# Tuning a nanobody against a Sel1 repeat protein

The target is a Sel1 repeat protein, or possibly one domain of it, from Candidatus Methanomethylophilus sp. 1R26: MYNLAVMYHEGEGVPKDPQKAAEWYGKASDAGHPEAQYNLGLMLLYGNEIPADPQKALSLFEKAAKAGVQDAKDAMKLARERLSDPEQ

The starting binder is a nanobody: QVQLQESGGGLVQPGGSLRLSCAASGSIGSIYLMGWYRQDPGKGRELVALIFSDGNLRYAGSVKGRFTISRDNAKNTVYLEMSSLKPEDTAVYYCNAVAFSPSRYLRNFWGQGTQVTVSS

This is the structural model for those sequences.
């Protein structure tokens, strides 16, 4: 699930498909995959390829950080800042 | 090891212009986005501008129309052209990059920051 999501997201061996990437990250995230939680969180934080959801992004980053994804700690700070200034 | 090196900060009078540059060194992987944030002491980091790998741009409302972000993919370099600068633009500006590292998850990279001061 996770490796397939990254292939669609980066466009490795297949054309980029960010919507399929988010779908597969979602499945891996629901199964507890911490890197999938983190990557999906970033997509929701930026809202470029899929609609933004900074509250869901923060929740996913918290789960990923608990599971040892160190980059998720900084991402939580960005999500909190986005939530405190919704015009971002 | 990946490093982001900012340059172009400094002191300028209101109404002036500056150009910030940020070059990524090392094996950064496939770039997802590059951009700029800024921070006043005691505050959180504020988004200034982002450029995504698909070419989409994002600007904070406070800088739209005055700042322009651009990218040189051959050099892994992002630029911020700042014009019509105001005292409110005074901050430390941080370069940001997000990339698919060799570990295949998105890695967030930050520069050390460059000071921009707009003195009235």

The site is mostly helical. The target's Tyr46 and neighbouring loop residues Asn48 and Glu49 meet the binder's CDR1 and CDR2 loops, while CDR3 reaches the target's Tyr2, His9, Tyr38, Leu42 and Asp71. Every structure and outcome here is a computed prediction, untested by experiment.

Each candidate is compared with the template, the best design so far. Numbering is sequential along each chain, not by an antibody scheme. Mutated residues are always the binder's, and the partners they contact are the target's.

## 1. Positions 54 and 100

Q: What are threonine in place of Asp54 and tyrosine in place of Phe100 likely to do to binding?

A: Likely diminish it. In the template, Asp54 hydrogen-bonds to Asn48, and Phe100 rests against Val6, His9 and Glu10. The candidate has no reliable pose, so contacts cannot explain the drop.

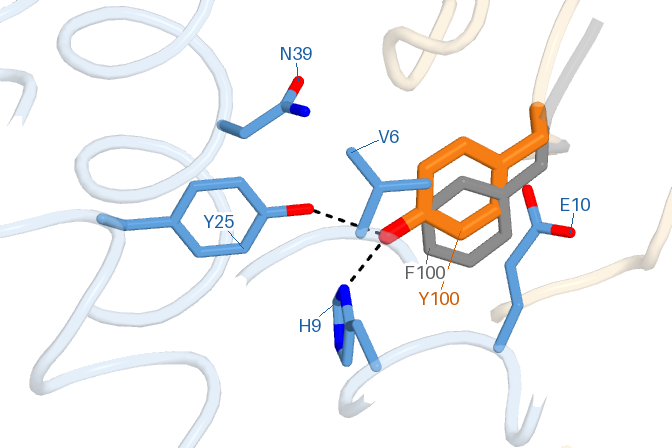
Tyrosine in place of Phe100 near Val6, His9 and Glu10, with the old side chain gray, the new one orange and target residues blue. Here and below, any dashes link polar atoms that lie close in one sampled model; the text counts only contacts that most of the models share.

## 2. Positions 105 and 107

Q: Does asparagine in place of both Tyr105 and Arg107 improve or worsen binding?

A: Neither; the prediction looks neutral. Tyr105 lies against Glu35, Tyr38 and Asp71, whereas Asn105 keeps Glu35 and hydrogen-bonds to Tyr2. Arg107's salt bridge to Asp71 disappears. Neither original side chain seems indispensable here, and the template stays.

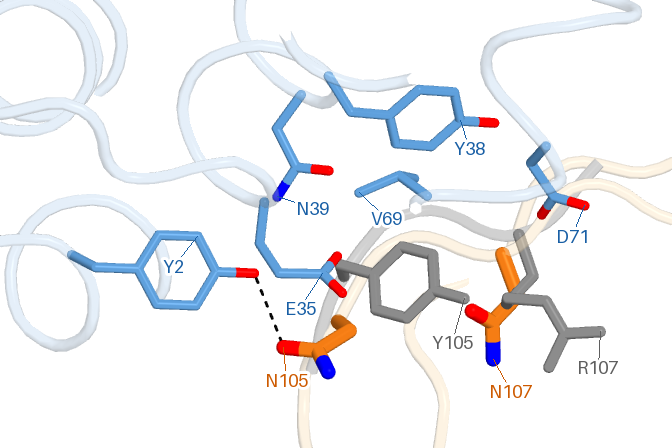
Asparagine in place of Tyr105 and Arg107, near Tyr2, Glu35 and Asp71.

## 3. Positions 32 and 105

Q: Do histidine in place of Tyr32 and isoleucine in place of Tyr105 favour binding or disfavour it?

A: They are predicted to disfavour it. Tyr32 touches His9 and Tyr46 and hydrogen-bonds to Glu49; the smaller histidine reaches only His9. Ile105 keeps Glu35 and Tyr38 but loses Asp71. Thinner packing may be the cost.

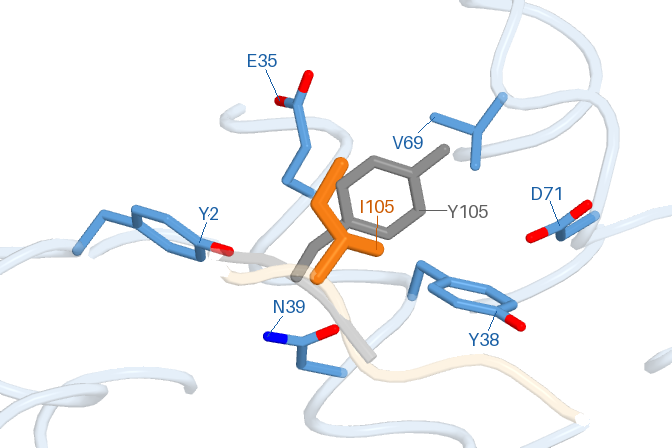
Isoleucine in place of Tyr105, near Glu35, Tyr38 and Asp71.

## 4. Positions 52 and 104

Q: With asparagine in place of Phe52 and lysine in place of Arg104, is binding increased, decreased or unchanged?

A: Decreased, by prediction. Asn52 trades ring packing against Tyr46 and Asn48 for hydrogen bonds to Asn48 and Glu49. Lys104 keeps arginine's salt bridge to Glu12 and adds one to Glu10. These polar gains apparently cannot replace the packing, perhaps because water competes for them.

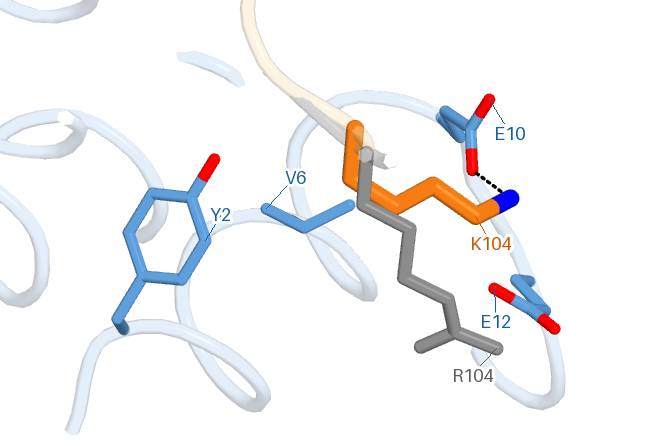
Lysine in place of Arg104, near Tyr2, Glu10 and Glu12.

## 5. Positions 52, 98 and 100

Q: Would I regret ordering aspartate in place of Phe52, isoleucine in place of Val98 and tyrosine in place of Phe100?

A: Probably; predicted binding gets worse. No trustworthy pose emerges, leaving the cause open. Val98 only grazes Leu42 and Tyr46 in the template, but aspartate at 52 would swap a well-packed ring for a negative charge near Glu49.

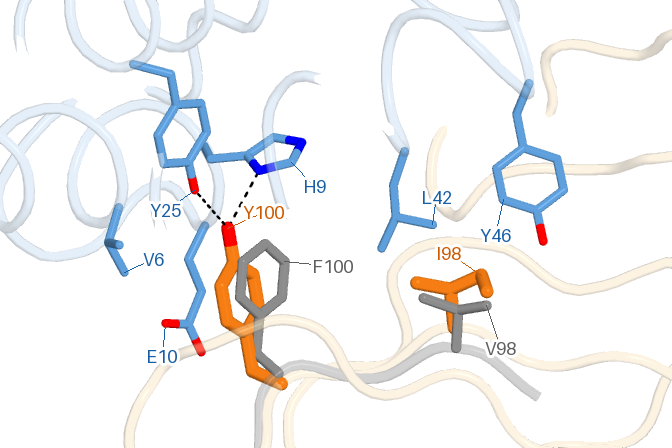
Tyrosine in place of Phe100 and isoleucine in place of Val98, near His9, Leu42 and Tyr46.

## 6. Positions 32 and 52

Q: Suppose we put tryptophan in place of Tyr32 and tyrosine in place of Phe52. What happens to binding?

A: It would likely improve. Trp32 keeps tyrosine's partners, extends to Leu42 and Met43, and adds a hydrogen bond to His9. Its broader ring plausibly covers more of this nonpolar patch. Tyr52 exchanges packing against Tyr46 for a hydrogen bond to its backbone. Both mutations enter the template.

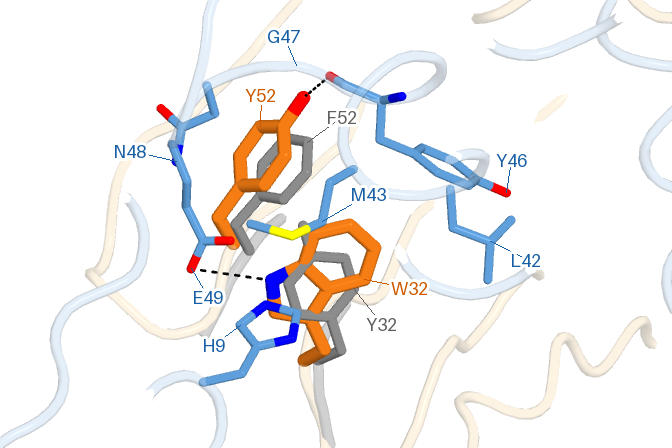
Tryptophan in place of Tyr32 and tyrosine in place of Phe52, near His9, Met43, Tyr46 and Asn48.

## 7. Positions 52 and 104

Q: What are phenylalanine in place of Tyr52 and glycine in place of Arg104 likely to do to binding?

A: Likely enhance it. Phe52 again leans on Tyr46. Gly104 gives up Val6 and the Glu12 salt bridge, and its backbone bonds to Asn39 instead of Tyr2. The binder's Ser103 now bonds to Tyr2 and Glu35, suggesting that glycine's flexibility lets the loop resettle. Both mutations carry forward.

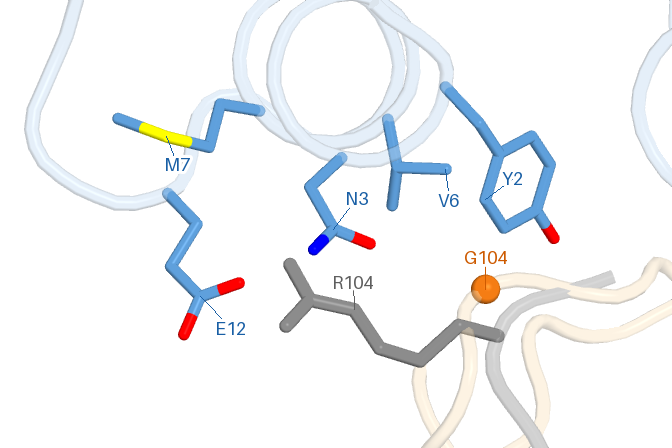
Glycine in place of Arg104, near Tyr2, Val6 and Glu12.

## 8. Positions 105 and 106

Q: Do threonine in place of Tyr105 and aspartate in place of Leu106 improve or worsen binding?

A: They worsen it greatly in the prediction, and no dependable pose is found. The template's Tyr105 spans Glu35, Tyr38, Val69 and Asp71, while Leu106 nestles against Asn39 and Leu42. Burying a charge beside Leu42 could be costly, though that is conjecture.

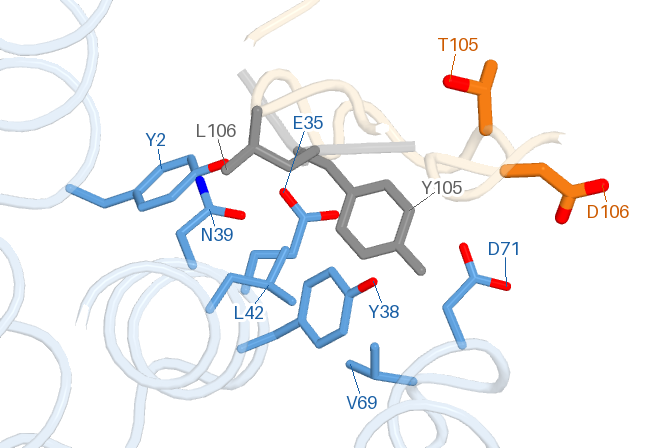
Threonine in place of Tyr105 and aspartate in place of Leu106, laid onto the template's pose near Tyr38, Asn39 and Leu42.

## 9. Positions 32 and 105

Q: Do tyrosine in place of Trp32 and isoleucine in place of Tyr105 favour binding or disfavour it?

A: Neither, the prediction suggests. Tyr32 loses Leu42 and Met43 but holds His9, Tyr46 and Glu49. Ile105 loses Val69 and Asp71 but holds Glu35 and Tyr38. The retained contacts may suffice, which cautions against crediting tryptophan alone for candidate 6. The template stays.

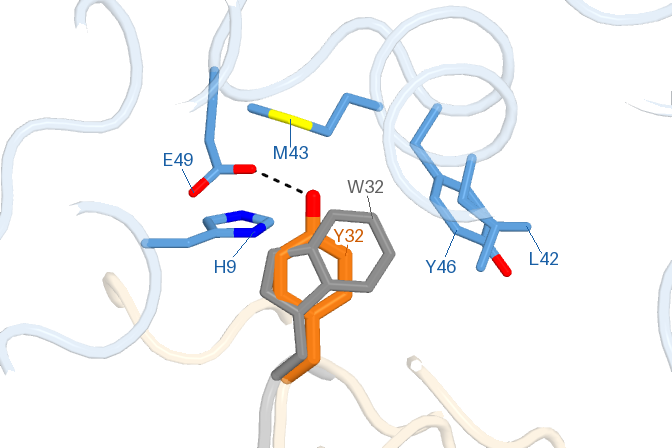
Tyrosine in place of Trp32, near His9, Leu42, Met43 and Tyr46.

## 10. Positions 103 and 106

Q: With leucine in place of Ser103 and valine in place of Leu106, is binding increased, decreased or unchanged?

A: Sharply decreased, by prediction. Leu103 loses serine's bonds to Tyr2 and Glu35. The shorter Val106 still touches Leu42 but loses both packing and a backbone bond with Asn39. Together they probably loosen CDR3.

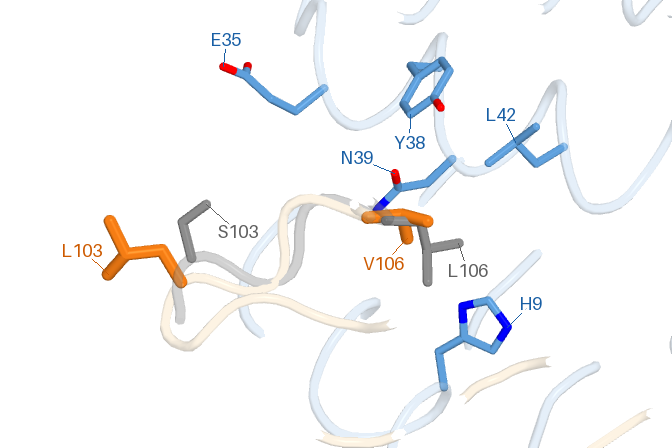
Valine in place of Leu106 and leucine in place of Ser103, near Glu35, Asn39 and Leu42.

## 11. Positions 52, 100 and 105

Q: Would I regret ordering serine in place of Phe52, tyrosine in place of Phe100 and leucine in place of Tyr105?

A: Probably; binding is expected to weaken. Tyr100 adds a bond to His9's backbone, but Leu105 drops Val69 and Asp71, and little Ser52 loses Tyr46. The binder's Asp54 and Asn56 also release Asn48, so CDR2 may be less well seated.

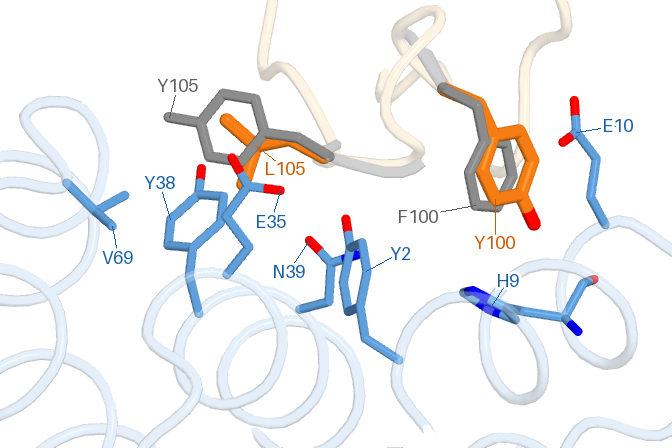
Leucine in place of Tyr105 and tyrosine in place of Phe100, near His9, Glu35 and Tyr38.

## 12. Positions 52, 100 and 104

Q: Suppose we put tyrosine in place of Phe52, tryptophan in place of Phe100 and phenylalanine in place of Gly104. What happens to binding?

A: It would probably weaken a great deal. Tyr52 adds a bond to Tyr46's backbone, and both other rings reach Val6. However, position 104 bonds to Tyr2 instead of Asn39, and the binder's Ser103 and Tyr105 lose their Tyr2 bonds. The added bulk may disturb the loop.

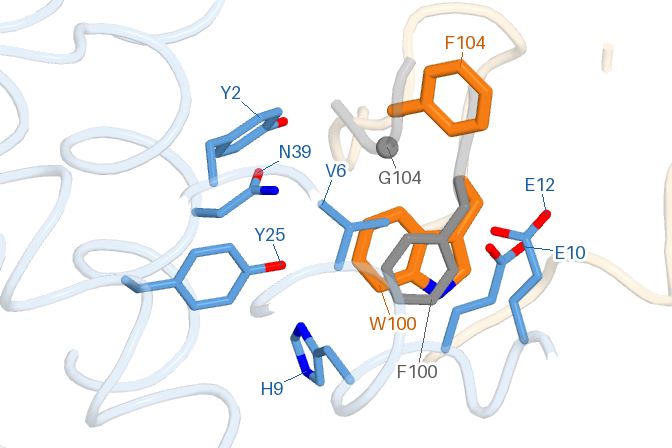
Tryptophan in place of Phe100 and phenylalanine in place of Gly104, near Tyr2, Val6 and His9.

## 13. Positions 52, 58 and 105

Q: What are valine in place of Phe52, lysine in place of Arg58 and phenylalanine in place of Tyr105 likely to do to binding?

A: Likely diminish it severely. Val52 loses Tyr46, and the binder's Asp54 and Asn56 let go of Asn48. Lys58 mimics arginine, bonding to Tyr46's backbone near the like-charged Arg82. Phe105 keeps its packing but lacks the hydroxyl that bonds to Asp71. The losses may compound.

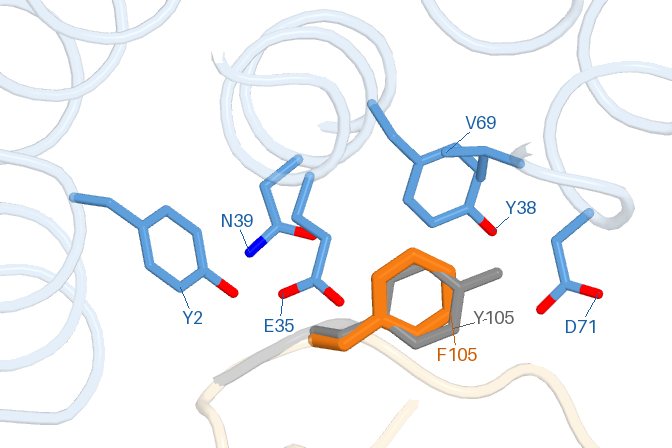
Phenylalanine in place of Tyr105, near Tyr38, Val69 and Asp71.

## 14. Positions 53, 98 and 99

Q: Do glycine in place of Ser53 and leucine in place of both Val98 and Ala99 improve or worsen binding?

A: They improve it in the prediction. Val98 only brushes Tyr46, while the longer Leu98 settles against both Leu42 and Tyr46. The binder's Tyr37 also gains a hydrogen bond to Tyr46 and contact with Leu78. Fuller nonpolar packing is a plausible reason, although Gly53 and Leu99, which make no lasting contact, could help indirectly. All three join the template.

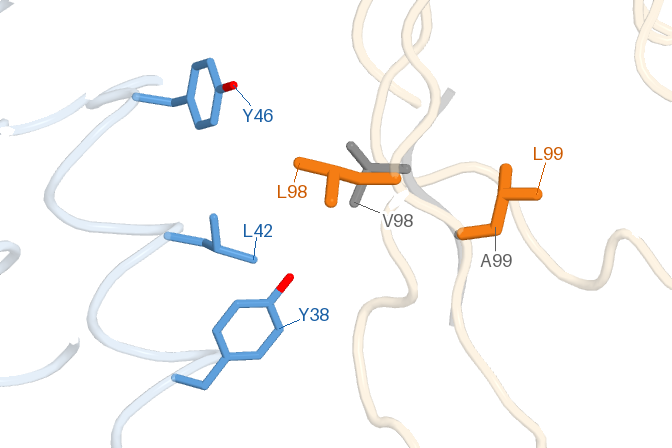
Leucine in place of Val98 and Ala99, near Tyr38, Leu42 and Tyr46.

## 15. Positions 54, 103 and 108

Q: Do phenylalanine in place of Asp54, asparagine in place of Ser103 and serine in place of Asn108 favour binding or disfavour it?

A: They are predicted to disfavour it strongly. Phe54 trades the Asn48 bond for contact with Lys16, while Asn103 keeps the Tyr2 backbone bond. Ser108 loses the bond to Asp74, as does the binder's Trp110. Two polar anchors seem to weaken together.

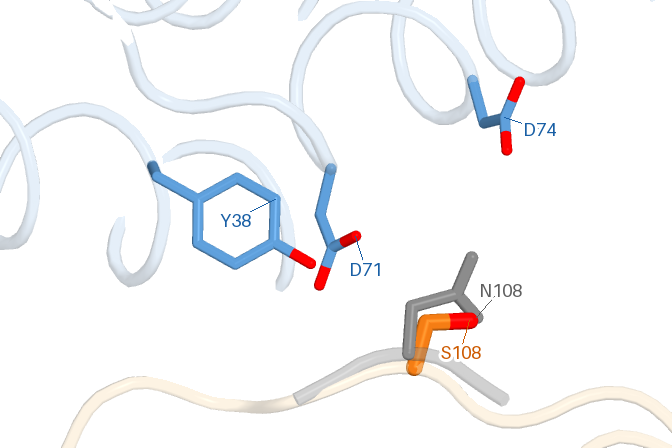
Serine in place of Asn108, near Tyr38, Asp71 and Asp74.

## 16. Positions 59 and 105

Q: With leucine in place of Tyr59 and aspartate in place of Tyr105, is binding increased, decreased or unchanged?

A: Greatly decreased, by prediction. Position 59 has no stable contact either way. Asp105 loses all of tyrosine's contacts, and the binder shifts. Repulsion from the acidic Glu35 and Asp71 is a reasonable suspect.

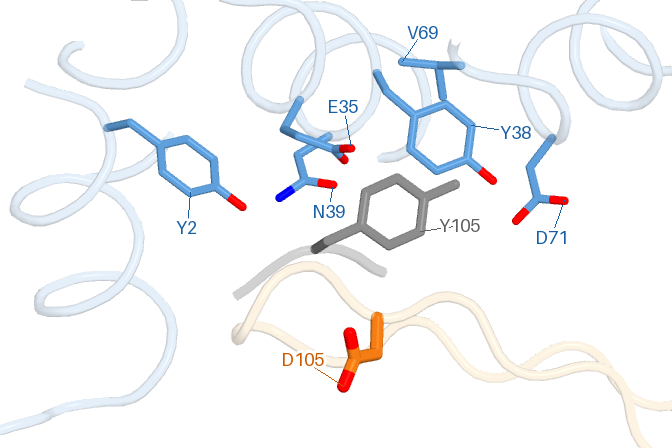
Aspartate in place of Tyr105, near Glu35, Tyr38 and Asp71.

## 17. Positions 98 and 105

Q: Would I regret ordering serine in place of Leu98 and leucine in place of Tyr105?

A: Probably; predicted binding gets much worse. Ser98 loses Leu42 and scarcely reaches Tyr46, while Leu105 leaves the target as the pose moves. Leucine at 105 stays in contact in candidate 11, so weaker packing at 98 may contribute to the shift.

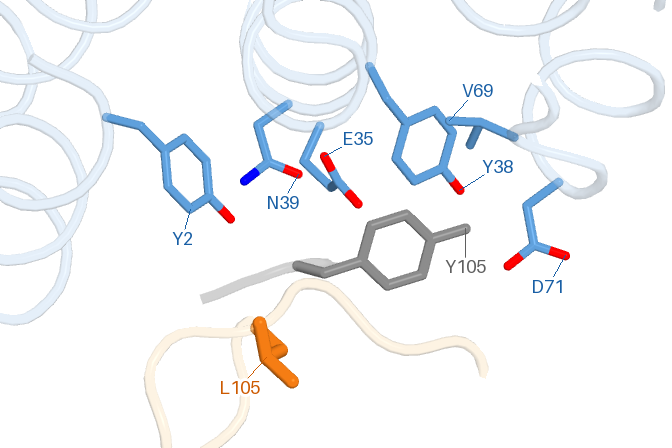
Leucine in place of Tyr105, near Glu35, Tyr38 and Val69.

## 18. Positions 52, 98 and 104

Q: Suppose we put isoleucine in place of Phe52, phenylalanine in place of Leu98 and arginine in place of Gly104. What happens to binding?

A: It would probably weaken substantially. Ile52 and Phe98 keep their predecessors' partners, yet the binder's Asp54 and Asn56 lose Asn48. Arg104's backbone bonds to Tyr2 instead of Asn39, and the binder's Ser103 loses Tyr2. Preserved packing apparently cannot offset the disturbed hydrogen bonds.

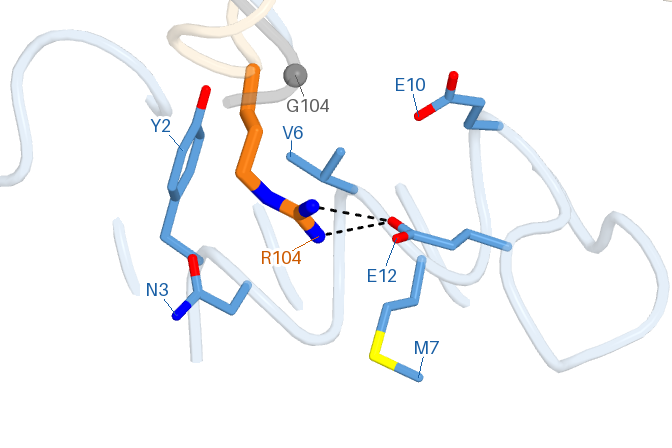
Arginine in place of Gly104, near Tyr2, Val6 and Glu12.

## What this target wants

The best design overall is candidate 14: QVQLQESGGGLVQPGGSLRLSCAASGSIGSIWLMGWYRQDPGKGRELVALIFGDGNLRYAGSVKGRFTISRDNAKNTVYLEMSSLKPEDTAVYYCNALLFSPSGYLRNFWGQGTQVTVSS

It carries Trp32, Gly53, Leu98, Leu99 and Gly104. Its modelled interface is confident, and it is predicted to bind far better than the start.

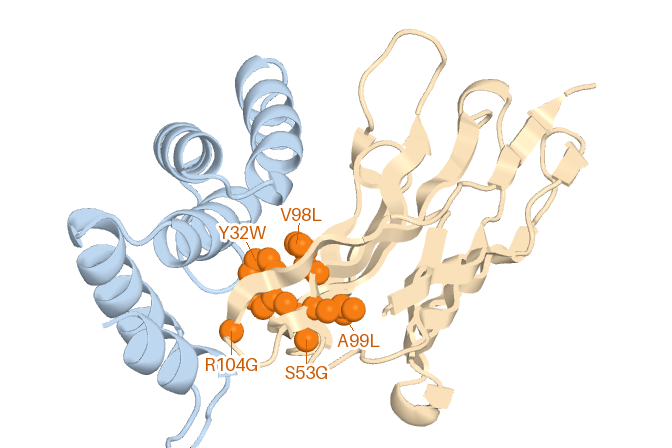
The final complex, with the target pale blue, the binder pale orange and side chains that differ from the start as orange spheres.

Mutations arrive in groups, so individual preferences are inferences. The predictions favour close packing around the target's Leu42 and Tyr46: tryptophan or tyrosine at binder position 32, an aromatic ring at 52, and leucine at 98 and 106. The binder's Leu33, Tyr37 and Leu50 complete the surround of Tyr46, while Phe100 covers His9 and Glu10.

They also favour keeping the binder's polar anchors: Asp54 and Asn56 on Asn48, and Asn108 and Trp110 on Asp74. In CDR3, Ser103 and Gly104 appear to suit backbone bonding to the target's Tyr2 and Asn39. Tyrosine at 105 makes broad contact, though isoleucine and asparagine each appear in a neutral candidate.

The predictions argue against candidates with aspartate at 105 or 106, a nonaromatic residue at 52, shorter side chains at 98 or 106, or bulk restored at 104.